The target is TusD, a subunit of the sulfurtransferase complex, from Gammaproteobacteria: MRFALLVTAAPDQEAAFLAWRFADAALAEGHEIVRVFFAGAGVAHGNLLSTPPRDETPLTARWQRLQEEHDIELVVCVAAALRRGVVDDLNARSWELPAANLAVGFLISGLGQLAEAQLEADRLVTFPG
The binder is a minibinder of 63 residues, and it starts as: SSINEEVISIKEKKVKGDDKNIAFEFTLKDDKGKLSTMYLVIDKKTKESTLDMDDSSKYEDIQ

A model of the two together, with the target as the first chain:
């Protein structure tokens, strides 16, 4: 089965951790994750500075591992990212910001990526925050 | 075109006759208001995860 995920839960919310576990389990079962789209508070998943308590693996790192292992697309909504201070190199230069903080393996893009995923996938599952 | 669903609740469940695993019951609601369930099953020791779609009979409430 082909899934697309929409994650609006913040990284410190239970739904966000369970979204990652869902993706990990689906991939292990031989399903496909077409795209994971992070919006709203969920854009914090793409912030390389997202640091949980020291005894936990960050959700950012967990998603990076899935991206590396399965070549899944991790997309952060551009409008929500900029509003919440998640910035790639291009946007940092364009907005004359002192640094970029987008984690490796994530892409900043617009709602067209979500719409494309809805056309490709069999199911779009939203994990709300 | 995808079926669009939202996770509206997540509830911890016990796997019947199996103390090695913990389950999370995801209740999903589609655009027409139709409800469905999926189960995320996690081995407590190894942390290996599996996805079980549509077989609710394997799971029970935690007492």
């Amino acid at each position: 089965m082909r899934f697309a995920l929409l994650v609006t839960a913040a990284p410190d919310q239970e739904a966000a951790f369970l979204a990652w576990r869902f993706a990990d389990a689906a991939l292990a079962e031989g399903h496909e994750i077409v795209r994971v789209f992070f919006a709203g508070a969920g854009v914090a998943h793409g912030n390389l500075l997202s640091t949980p308590p020291r005894d936990e693996t960050p959700l950012t790192a967990r998603w990076q591992r899935l991206q590396e292992e399965h070549d899944i697309e991790l997309v952060v909504c551009v409008a929500a990212a900029l509003r919440r201070g998640v910035v790639d190199d291009l946007n940092a230069r364009s907005w004359e910001l002192p640094a970029a903080n987008l984690a490796v393996g994530f892409l900043i893009s617009g709602l067209g990526q979500l719409a494309e995923a809805q056309l490709e996938a069999d199911r779009l599952v939203t994990f709300p925050g | 075109s995808s079926i669009n669903e939202e996770v509206i609740s997540i509830k911890e469940k016990k796997v019947k006759g199996d103390d090695k695993n913990i389950a999370f019951e995801f209740t999903l609601k589609d655009d027409k208001g139709k409800l469905s369930t999926m189960y995320l099953v996690i081995d407590k020791k190894t942390k290996e995860s599996t996805l079980d779609m549509d077989d609710s009979s394997k799971y029970e409430d935690i007492q």

Where do the two meet? On the target, one wall of the site is helical, with Glu14, Ala15, Leu18, Arg21, Phe22, Ala25, Ala26 and Glu29. Beside it runs a strand, Arg123 to Phe127, flanked by Phe3 and loop residues such as Ala121, Asp122 and Pro128. The surface is greasy in the middle and charged at its edges.

On the binder, strand 1 lies along the target's strand and shares backbone hydrogen bonds with it. Strands 2, 3 and 4 turn side chains toward the target's helices. The structures and the binding effects are all computed, not measured, and any of them may be mistaken.

Each variant is compared with the parent sequence, meaning the best design so far. A swap is carried forward only when its variant becomes the new parent sequence.

## Variant 1: Met38 and Thr50

What happens with tryptophan in place of Met38 on strand 3, together with asparagine in place of Thr50 on strand 4? The pair is inferior by the score, and the parent sequence stays. Met38 touches the target's Phe22 and Arg123; Trp38 keeps only Phe22. Asn50 makes just a faint contact with Ala25 and Glu29, where Thr50 rested against Glu29. Elsewhere, the binder's Ser2 loses a backbone hydrogen bond with Ala121, and its Phe26 moves from Phe22 to Leu18. The lost contacts probably matter, but the two swaps cannot be separated.

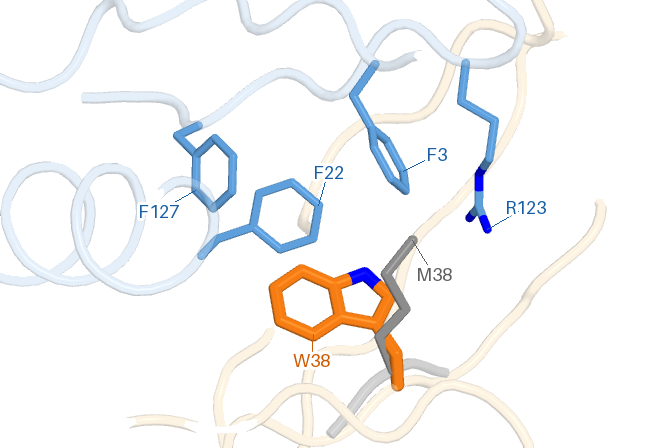
Tryptophan in place of Met38 (old side chain gray, new one orange), with the target's Phe3, Phe22, Arg123 and Phe127 in blue. Throughout, dashed lines are the polar contacts of just the one model drawn; the text counts only contacts that most of the models share.

## Variant 2: Met38

And if Met38 alone becomes glutamine, similar in length but polar? This swap is predicted to be strongly damaging, so Met38 remains. The model finds no placement for the variant that it trusts, which leaves no new contacts to read. Met38 had been lying against the target's Phe22 and Arg123. A likely reason is polarity: glutamine's amide gains little from an aromatic ring and pays for leaving water.

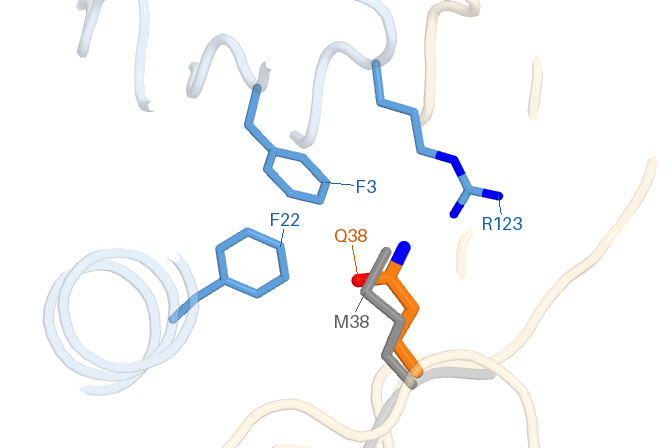
Glutamine in place of Met38, with the target's Phe3, Phe22 and Arg123.

## Variant 3: Ile10, Ser49 and Thr50

Can three swaps at the target's helices work together: phenylalanine in place of Ile10 on strand 1, glutamate in place of Ser49 and asparagine in place of Thr50, both on strand 4? Predicted affinity decreases, and none of the three is kept. Phe10 still touches Leu18 but exchanges Ala15 for Glu14. Glu49 gains a salt bridge with the target's Arg21, where Ser49 had a hydrogen bond, yet it also comes close to Asp24. Asn50 keeps Thr50's contact with Glu29. Repulsion between Glu49 and Asp24 may offset the new salt bridge, though the share of each swap is unknown.

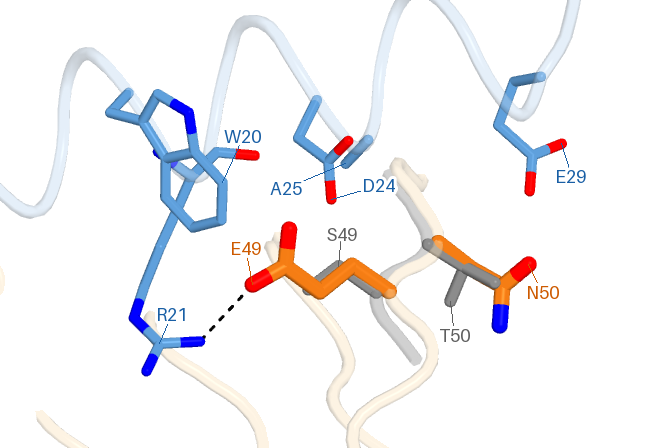
Glutamate in place of Ser49 and asparagine in place of Thr50, with the target's Trp20, Arg21, Asp24, Ala25 and Glu29.

## Variant 4: Glu6 and Phe26

What if strand 1 takes arginine in place of Glu6 while strand 2 takes tryptophan in place of Phe26? By the score this variant is far inferior, and the parent sequence is unchanged. No reliable placement comes out of the model. In the parent sequence, Glu6 touches Thr126 and Pro128 on the target, and Phe26 sits against Phe22 and Phe127. Tryptophan may be too large for the space phenylalanine fills, but the arginine could be equally to blame.

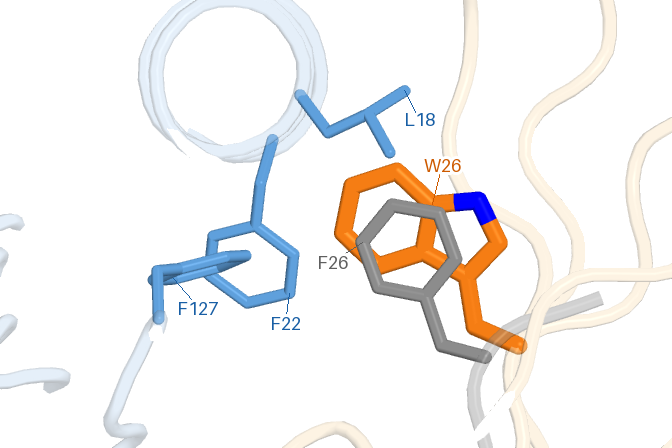
Tryptophan in place of Phe26, with the target's Leu18, Phe22 and Phe127.

## Variant 5: Ile3

Does strand 1 accept tryptophan in place of Ile3, near its start? The swap is predicted to be severely damaging, and Ile3 stays. Yet the backbone hydrogen bonds with the target's Asp122 and Leu124 are all still there in the model. The listed contacts therefore do not explain the drop. Sheer size is one plausible cause, since tryptophan is much bulkier than isoleucine.

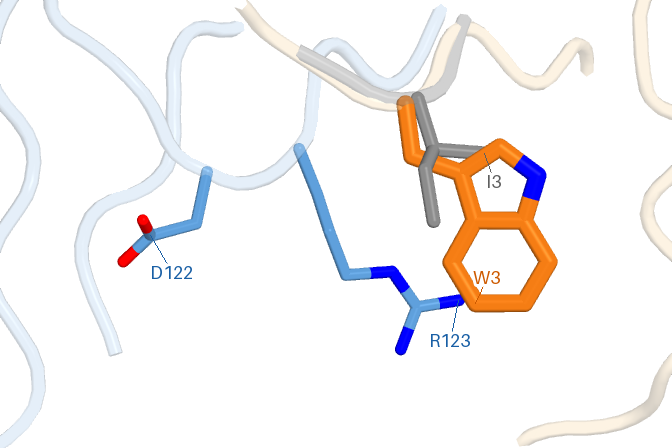
Tryptophan in place of Ile3, with the target's Asp122 and Arg123.

## Variant 6: Glu5

Glu5, on strand 1, forms a salt bridge with the target's Arg123. Is leucine in its place a loss? The swap is tolerated: the score hardly moves, and the parent sequence keeps Glu5. Leu5 gives up the salt bridge but lies against Arg123, and the backbone hydrogen bonds with Leu124 and Thr126 persist. Nearby, the binder's Asn4 gains a hydrogen bond to Gln118, while Leu28 loses Val125. Perhaps leucine's contact with the carbon chain of Arg123 makes up for the lost charge pair.

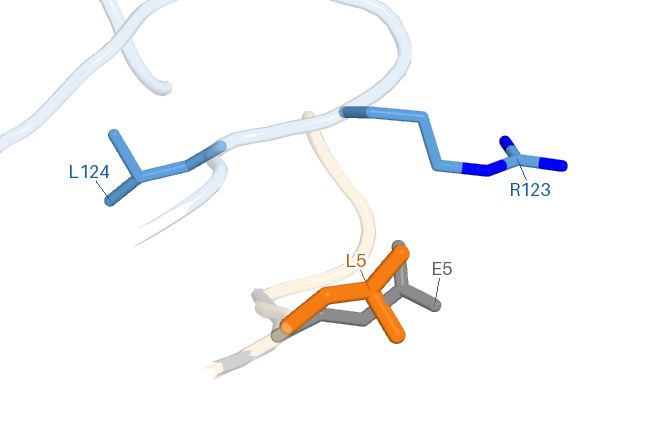
Leucine in place of Glu5, with the target's Arg123 and Leu124.

## Variant 7: Ile3 and Ile42

How does the binder take two larger aromatic side chains, tyrosine in place of Ile3 on strand 1 and tryptophan in place of Ile42 on strand 3? Predicted affinity decreases sharply, and both isoleucines remain. The model offers no dependable pose. Before the change, Ile3 holds backbone hydrogen bonds with Asp122 and Leu124, and Ile42 rests on the target's Arg21. Added bulk is again a reasonable suspicion, but this variant cannot say at which position.

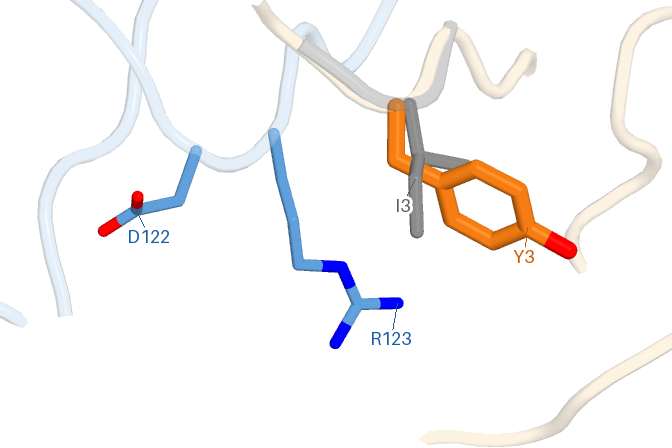
Tyrosine in place of Ile3, with the target's Asp122 and Arg123.

## Variant 8: Glu6

Now a single swap on strand 1: what does valine do in place of Glu6? It is superior by the score, and the variant becomes the parent sequence, so Val6 is carried forward. Val6 touches the same two target residues as Glu6 did, Thr126 and Pro128. The one recorded loss is Thr50's contact with Glu29. The probable gain lies in the character of the contact: valine is nonpolar and suits proline, whereas glutamate brings a charge with no partner there.

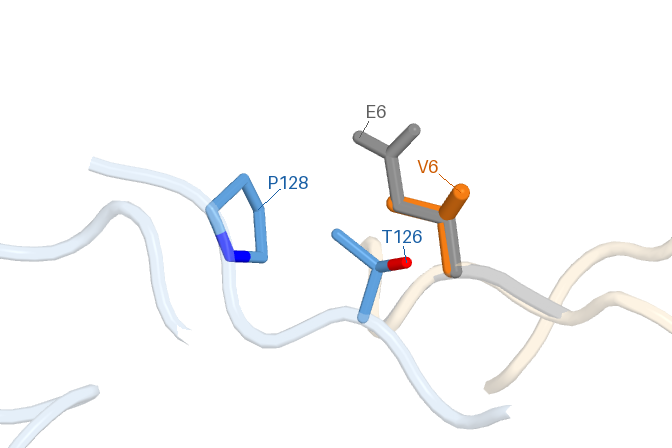
Valine in place of Glu6, with the target's Thr126 and Pro128.

## Variant 9: Val7 and Leu28

Can the binder spare some grease, with alanine in place of Val7 on strand 1 and aspartate in place of Leu28 on strand 2? The pair is predicted to be highly damaging, and the parent sequence stands. The model loses its confident placement. Val7 had touched the target's Phe127 while its backbone bonded with Thr126, and Leu28 had covered Val125. Aspartate puts a charge where leucine met a nonpolar side chain, and alanine is smaller than valine; either could contribute.

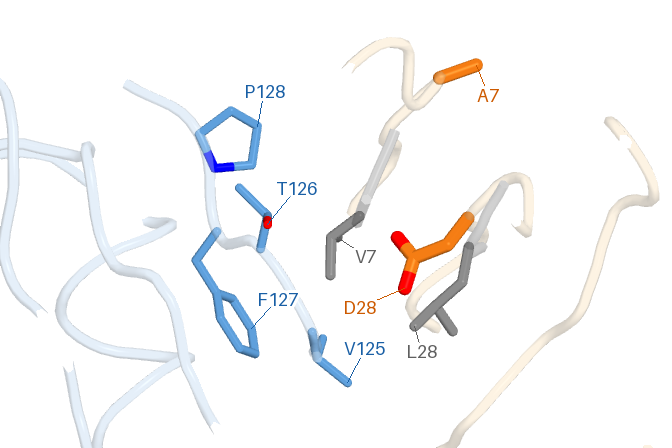
Alanine in place of Val7 and aspartate in place of Leu28, laid onto the earlier design's pose, with the target's Val125, Thr126, Phe127 and Pro128.

## Variant 10: Val7

What about arginine in place of Val7, with nothing else altered? By the score it is far inferior, and Val7 stays. Once more no trustworthy pose results, so only the old contacts can guide us: packing against the target's Phe127, and a backbone hydrogen bond with Thr126. Arginine is long and charged, and it probably fits poorly where a compact nonpolar side chain met an aromatic ring.

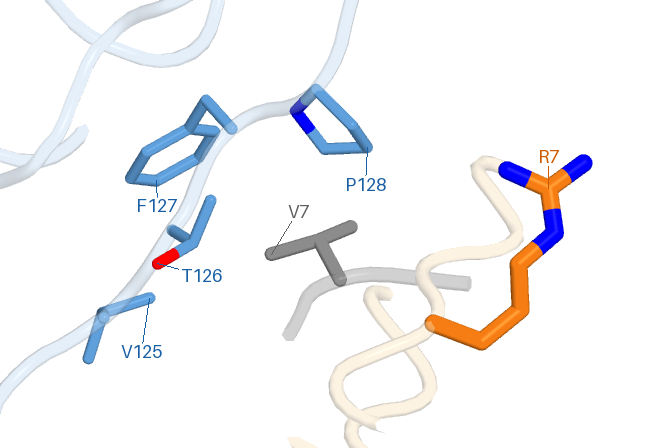
Arginine in place of Val7, laid onto the earlier design's pose, with the target's Val125, Thr126, Phe127 and Pro128.

## Variant 11: Glu5

Leucine at position 5 left the score about level. Does tyrosine in place of Glu5 do the same? No: predicted affinity decreases, and Glu5 stays. Yet Tyr5 reads much like Leu5. It lies on Arg123, loses the salt bridge, keeps the backbone hydrogen bonds with Leu124 and Thr126, and costs Leu28 its contact with Val125. The contacts do not separate the two side chains, so tyrosine's greater size is only a guess.

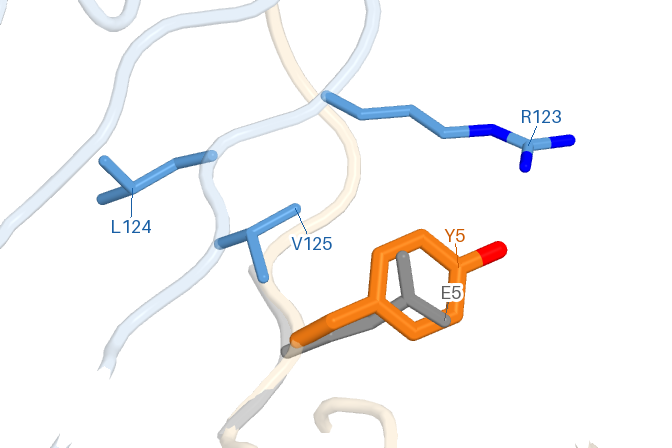
Tyrosine in place of Glu5, with the target's Arg123, Leu124 and Val125.

## Variant 12: Phe26 and Ile42

Does tryptophan in place of Phe26 fare differently when its companion is a mild one, valine in place of Ile42? The combination is predicted to be very damaging, and neither swap is kept. On paper little has changed. Trp26 touches Leu18, Phe22 and Phe127 just as Phe26 did, and Val42 still rests on Arg21. Only the binder's Phe24 lets go of Leu18. So large a drop is not explained by these contacts; strain from the wider tryptophan is possible.

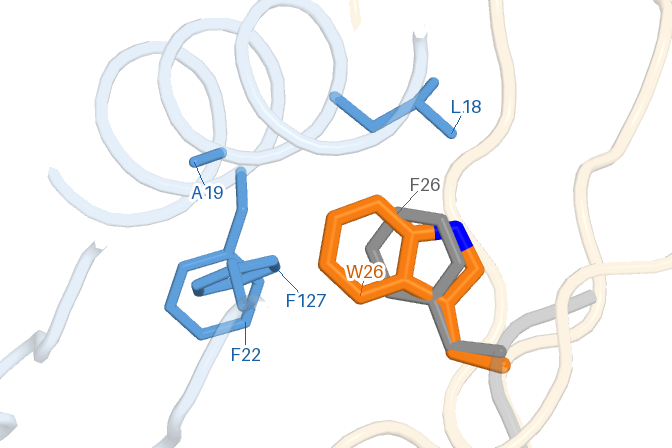
Tryptophan in place of Phe26, with the target's Leu18, Ala19, Phe22 and Phe127.

## Variant 13: Val6, Phe26 and Ile42

Suppose leucine takes the place of Val6, tryptophan that of Phe26, and histidine that of Ile42. What then? This variant is inferior by the score, and heavily so; the parent sequence holds. With no confident pose, the new side chains cannot be read. The old ones touched Thr126 and Pro128 (Val6), the helix and Phe127 (Phe26), and Arg21 (Ile42). Histidine is more polar than isoleucine, which may hurt, but the three effects are tangled together.

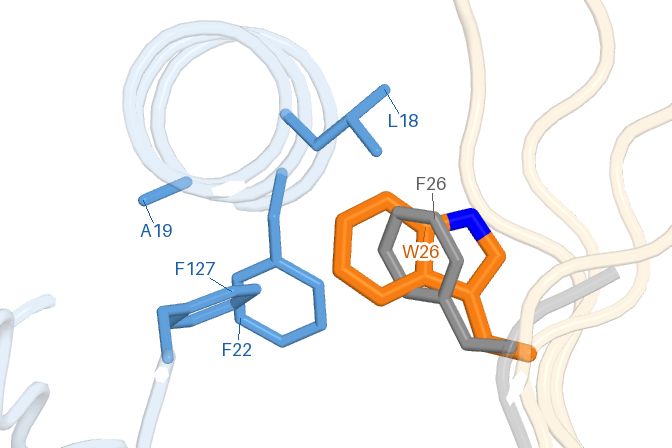
Tryptophan in place of Phe26, with the target's Leu18, Ala19, Phe22 and Phe127.

## Variant 14: Leu51

Leu51, on strand 4, faces the target's helices. Would phenylalanine in its place reach further? It does, but predicted affinity decreases, and Leu51 stays. Leu51 touches Phe22, Ala25 and Ala26. Phe51 keeps the two alanines and adds Phe3, Glu29 and His31, but it loses Phe22, and so does the binder's Phe26. More contacts are not automatically better ones: the larger ring seems to disturb the packing around Phe22.

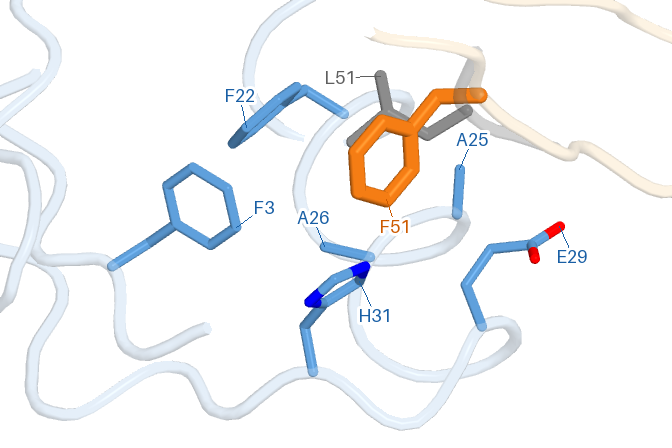
Phenylalanine in place of Leu51, with the target's Phe3, Phe22, Ala25, Ala26, Glu29 and His31.

## Variant 15: Glu5, Val6 and Leu51

What follows from arginine in place of Glu5, glycine in place of Val6 and tyrosine in place of Leu51? Together they are predicted to be strongly damaging, and all three are dropped. The model cannot place the result with confidence. Glu5 had its salt bridge with Arg123, Val6 covered Thr126 and Pro128, and Leu51 packed against the helix. Arginine would set like charge against Arg123, a plausible part of the trouble, though not a proven one.

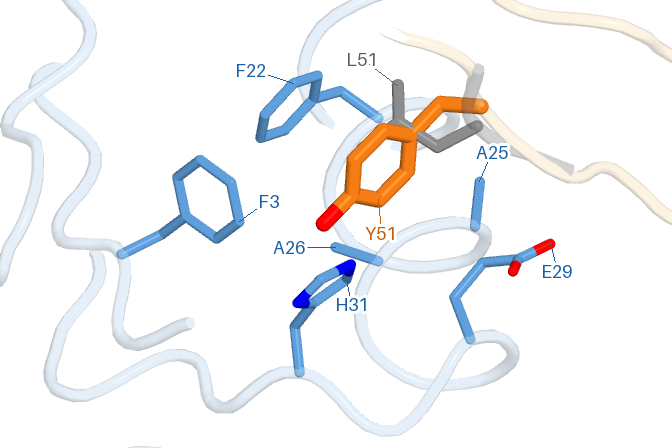
Tyrosine in place of Leu51, laid onto the earlier design's pose, with the target's Phe3, Phe22, Ala25, Ala26, Glu29 and His31.

## Variant 16: Asn4, Met38 and Met53

Tryptophan in place of Met38 returns, now with lysine in place of Asn4 on strand 1 and tyrosine in place of Met53 in the last loop. Is this company better? The variant is far inferior by the score, and the parent sequence remains. Trp38 touches Met1, Phe3 and Phe22, more than Met38 did. Lys4 trades Leu124 for Gln118, and Tyr53 barely meets Arg123. As in the first variant, Ser2 loses its backbone bond with Ala121 and Phe26 loses Phe22. Those shared losses may count, but no single swap can be blamed.

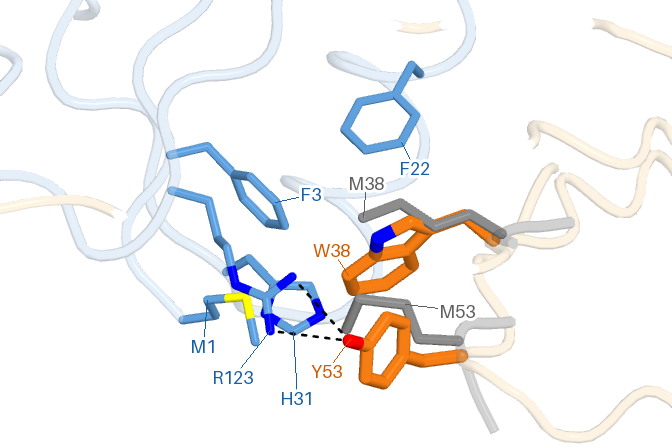
Tryptophan in place of Met38 and tyrosine in place of Met53, with the target's Met1, Phe3, Phe22, His31 and Arg123.

## Variant 17: Ser2 and Phe24

What comes of alanine in place of Ser2 in the opening loop, along with lysine in place of Phe24 on strand 2? Predicted affinity increases by a large margin, and both swaps pass into the new parent sequence. Ala2 gives up the side chain's hydrogen bond to the backbone of Gln118, but its own backbone bonds with Gln118 and Ala121 remain, and it also touches Leu124. Lys24 still lies on Leu18 and gains a salt bridge with Glu14. That pairing of opposite charges is a likely help, though the two swaps were never tested apart.

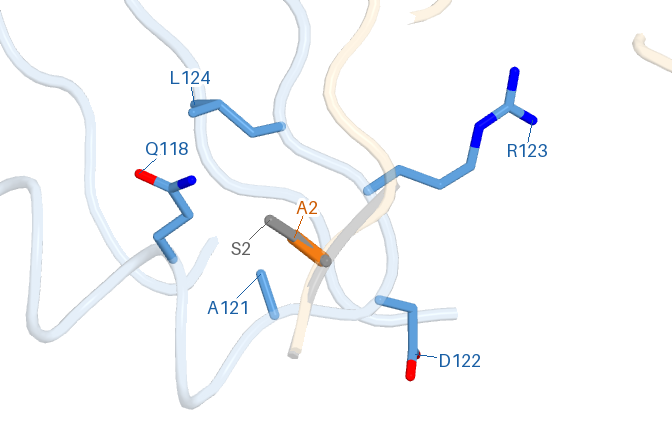
Alanine in place of Ser2, with the target's Gln118, Ala121, Asp122, Arg123 and Leu124.

## Variant 18: Glu5, Thr37 and Met38

Two familiar swaps meet a new one: leucine in place of Glu5, tryptophan in place of Met38, and proline in place of Thr37, beside it on strand 3. Does the mixture work? It is predicted to be advantageous, and all three swaps enter the parent sequence. Leu5 again exchanges the salt bridge for packing on Arg123. Trp38 now touches Phe3, Phe22 and Val125, while position 37 has no steady contact before or after. Phe26 loses Phe127 and Leu28 loses Val125, but this time Phe26 keeps Phe22. Trp38's broad nonpolar contact is a probable benefit, inseparable here from its partners.

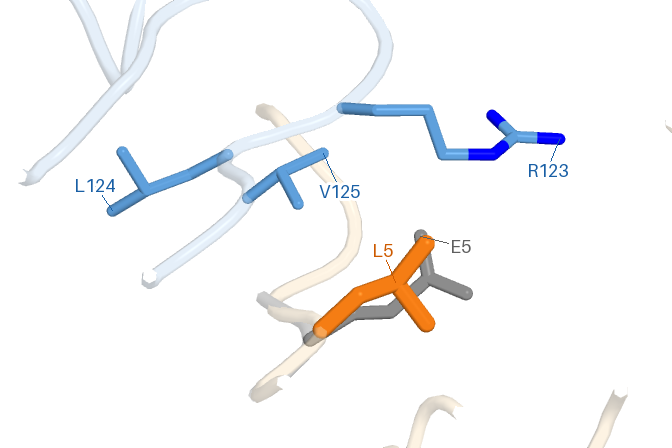
Leucine in place of Glu5, with the target's Arg123, Leu124 and Val125.

## Variant 19: Phe26

Tryptophan has been tried at position 26. What of the smaller valine in place of Phe26? The swap is inferior by the score, and Phe26 stays. Val26 holds on to Leu18 but no longer meets Phe22. Around it, Ile10 loses Ala15, and Lys24 loses its salt bridge with Glu14. Valine is probably too small to fill the space that phenylalanine occupies.

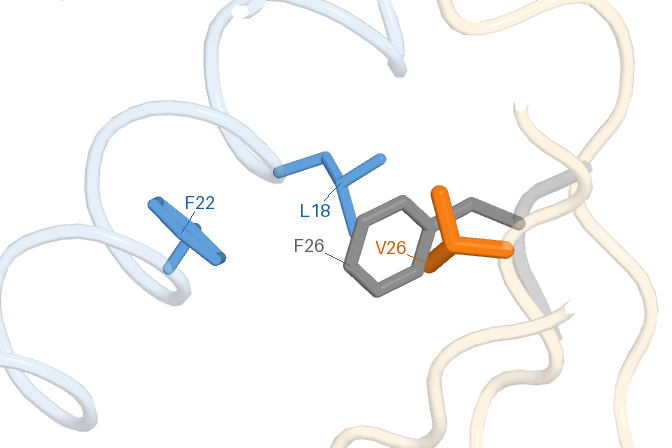
Valine in place of Phe26, with the target's Leu18 and Phe22.

## The best design and what the site wants

The overall best is the parent sequence left standing, which carries Ala2, Leu5, Val6, Lys24, Pro37 and Trp38, and is far superior to the start by the score: SAINLVVISIKEKKVKGDDKNIAKEFTLKDDKGKLSPWYLVIDKKTKESTLDMDDSSKYEDIQ

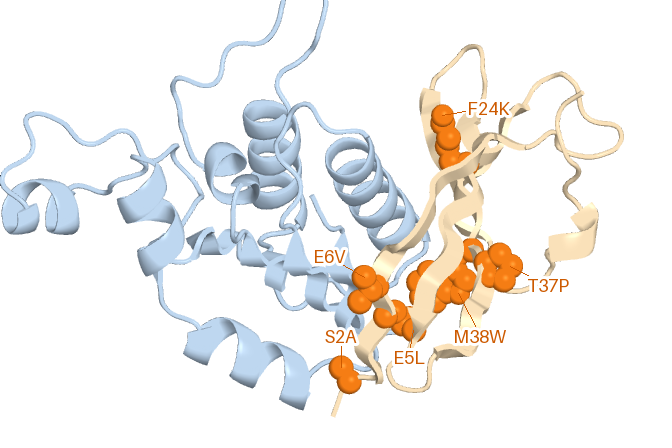
The whole final complex, with the target in pale blue, the binder in pale orange, and the side chains that differ from the start as orange spheres.

So what do the predictions favor? First, a strand laid along the target's Asp122 to Thr126, held by backbone hydrogen bonds from positions 2, 3, 5 and 7. Those bonds are not sufficient: tryptophan at position 3 keeps them and still scores far worse. Compact nonpolar side chains suit this strand. Valine at position 6 beats glutamate beside Thr126 and Pro128, and valine at position 7 should not become arginine. At position 5, leucine is about as good as glutamate on its own, while tyrosine is worse.

Second, a nonpolar cluster around Phe22. Phenylalanine at position 26 is favored: valine is worse, and tryptophan appears only in failing combinations. Leucine at position 51 is preferred to phenylalanine. Position 38 needs a nonpolar side chain, since glutamine alone is strongly damaging. Tryptophan there depends on its company, losing in two combinations and winning in one.

Third, charge matched at the rim. Lysine at position 24 can pair with Glu14, in a variant that gained greatly, though alanine at position 2 came with it. Glutamate at position 49 reaches Arg21 but also nears Asp24, and its variant lost. Isoleucine at position 42, over Arg21, is best left alone for now: every variant that changed it fell far, but always with another swap alongside.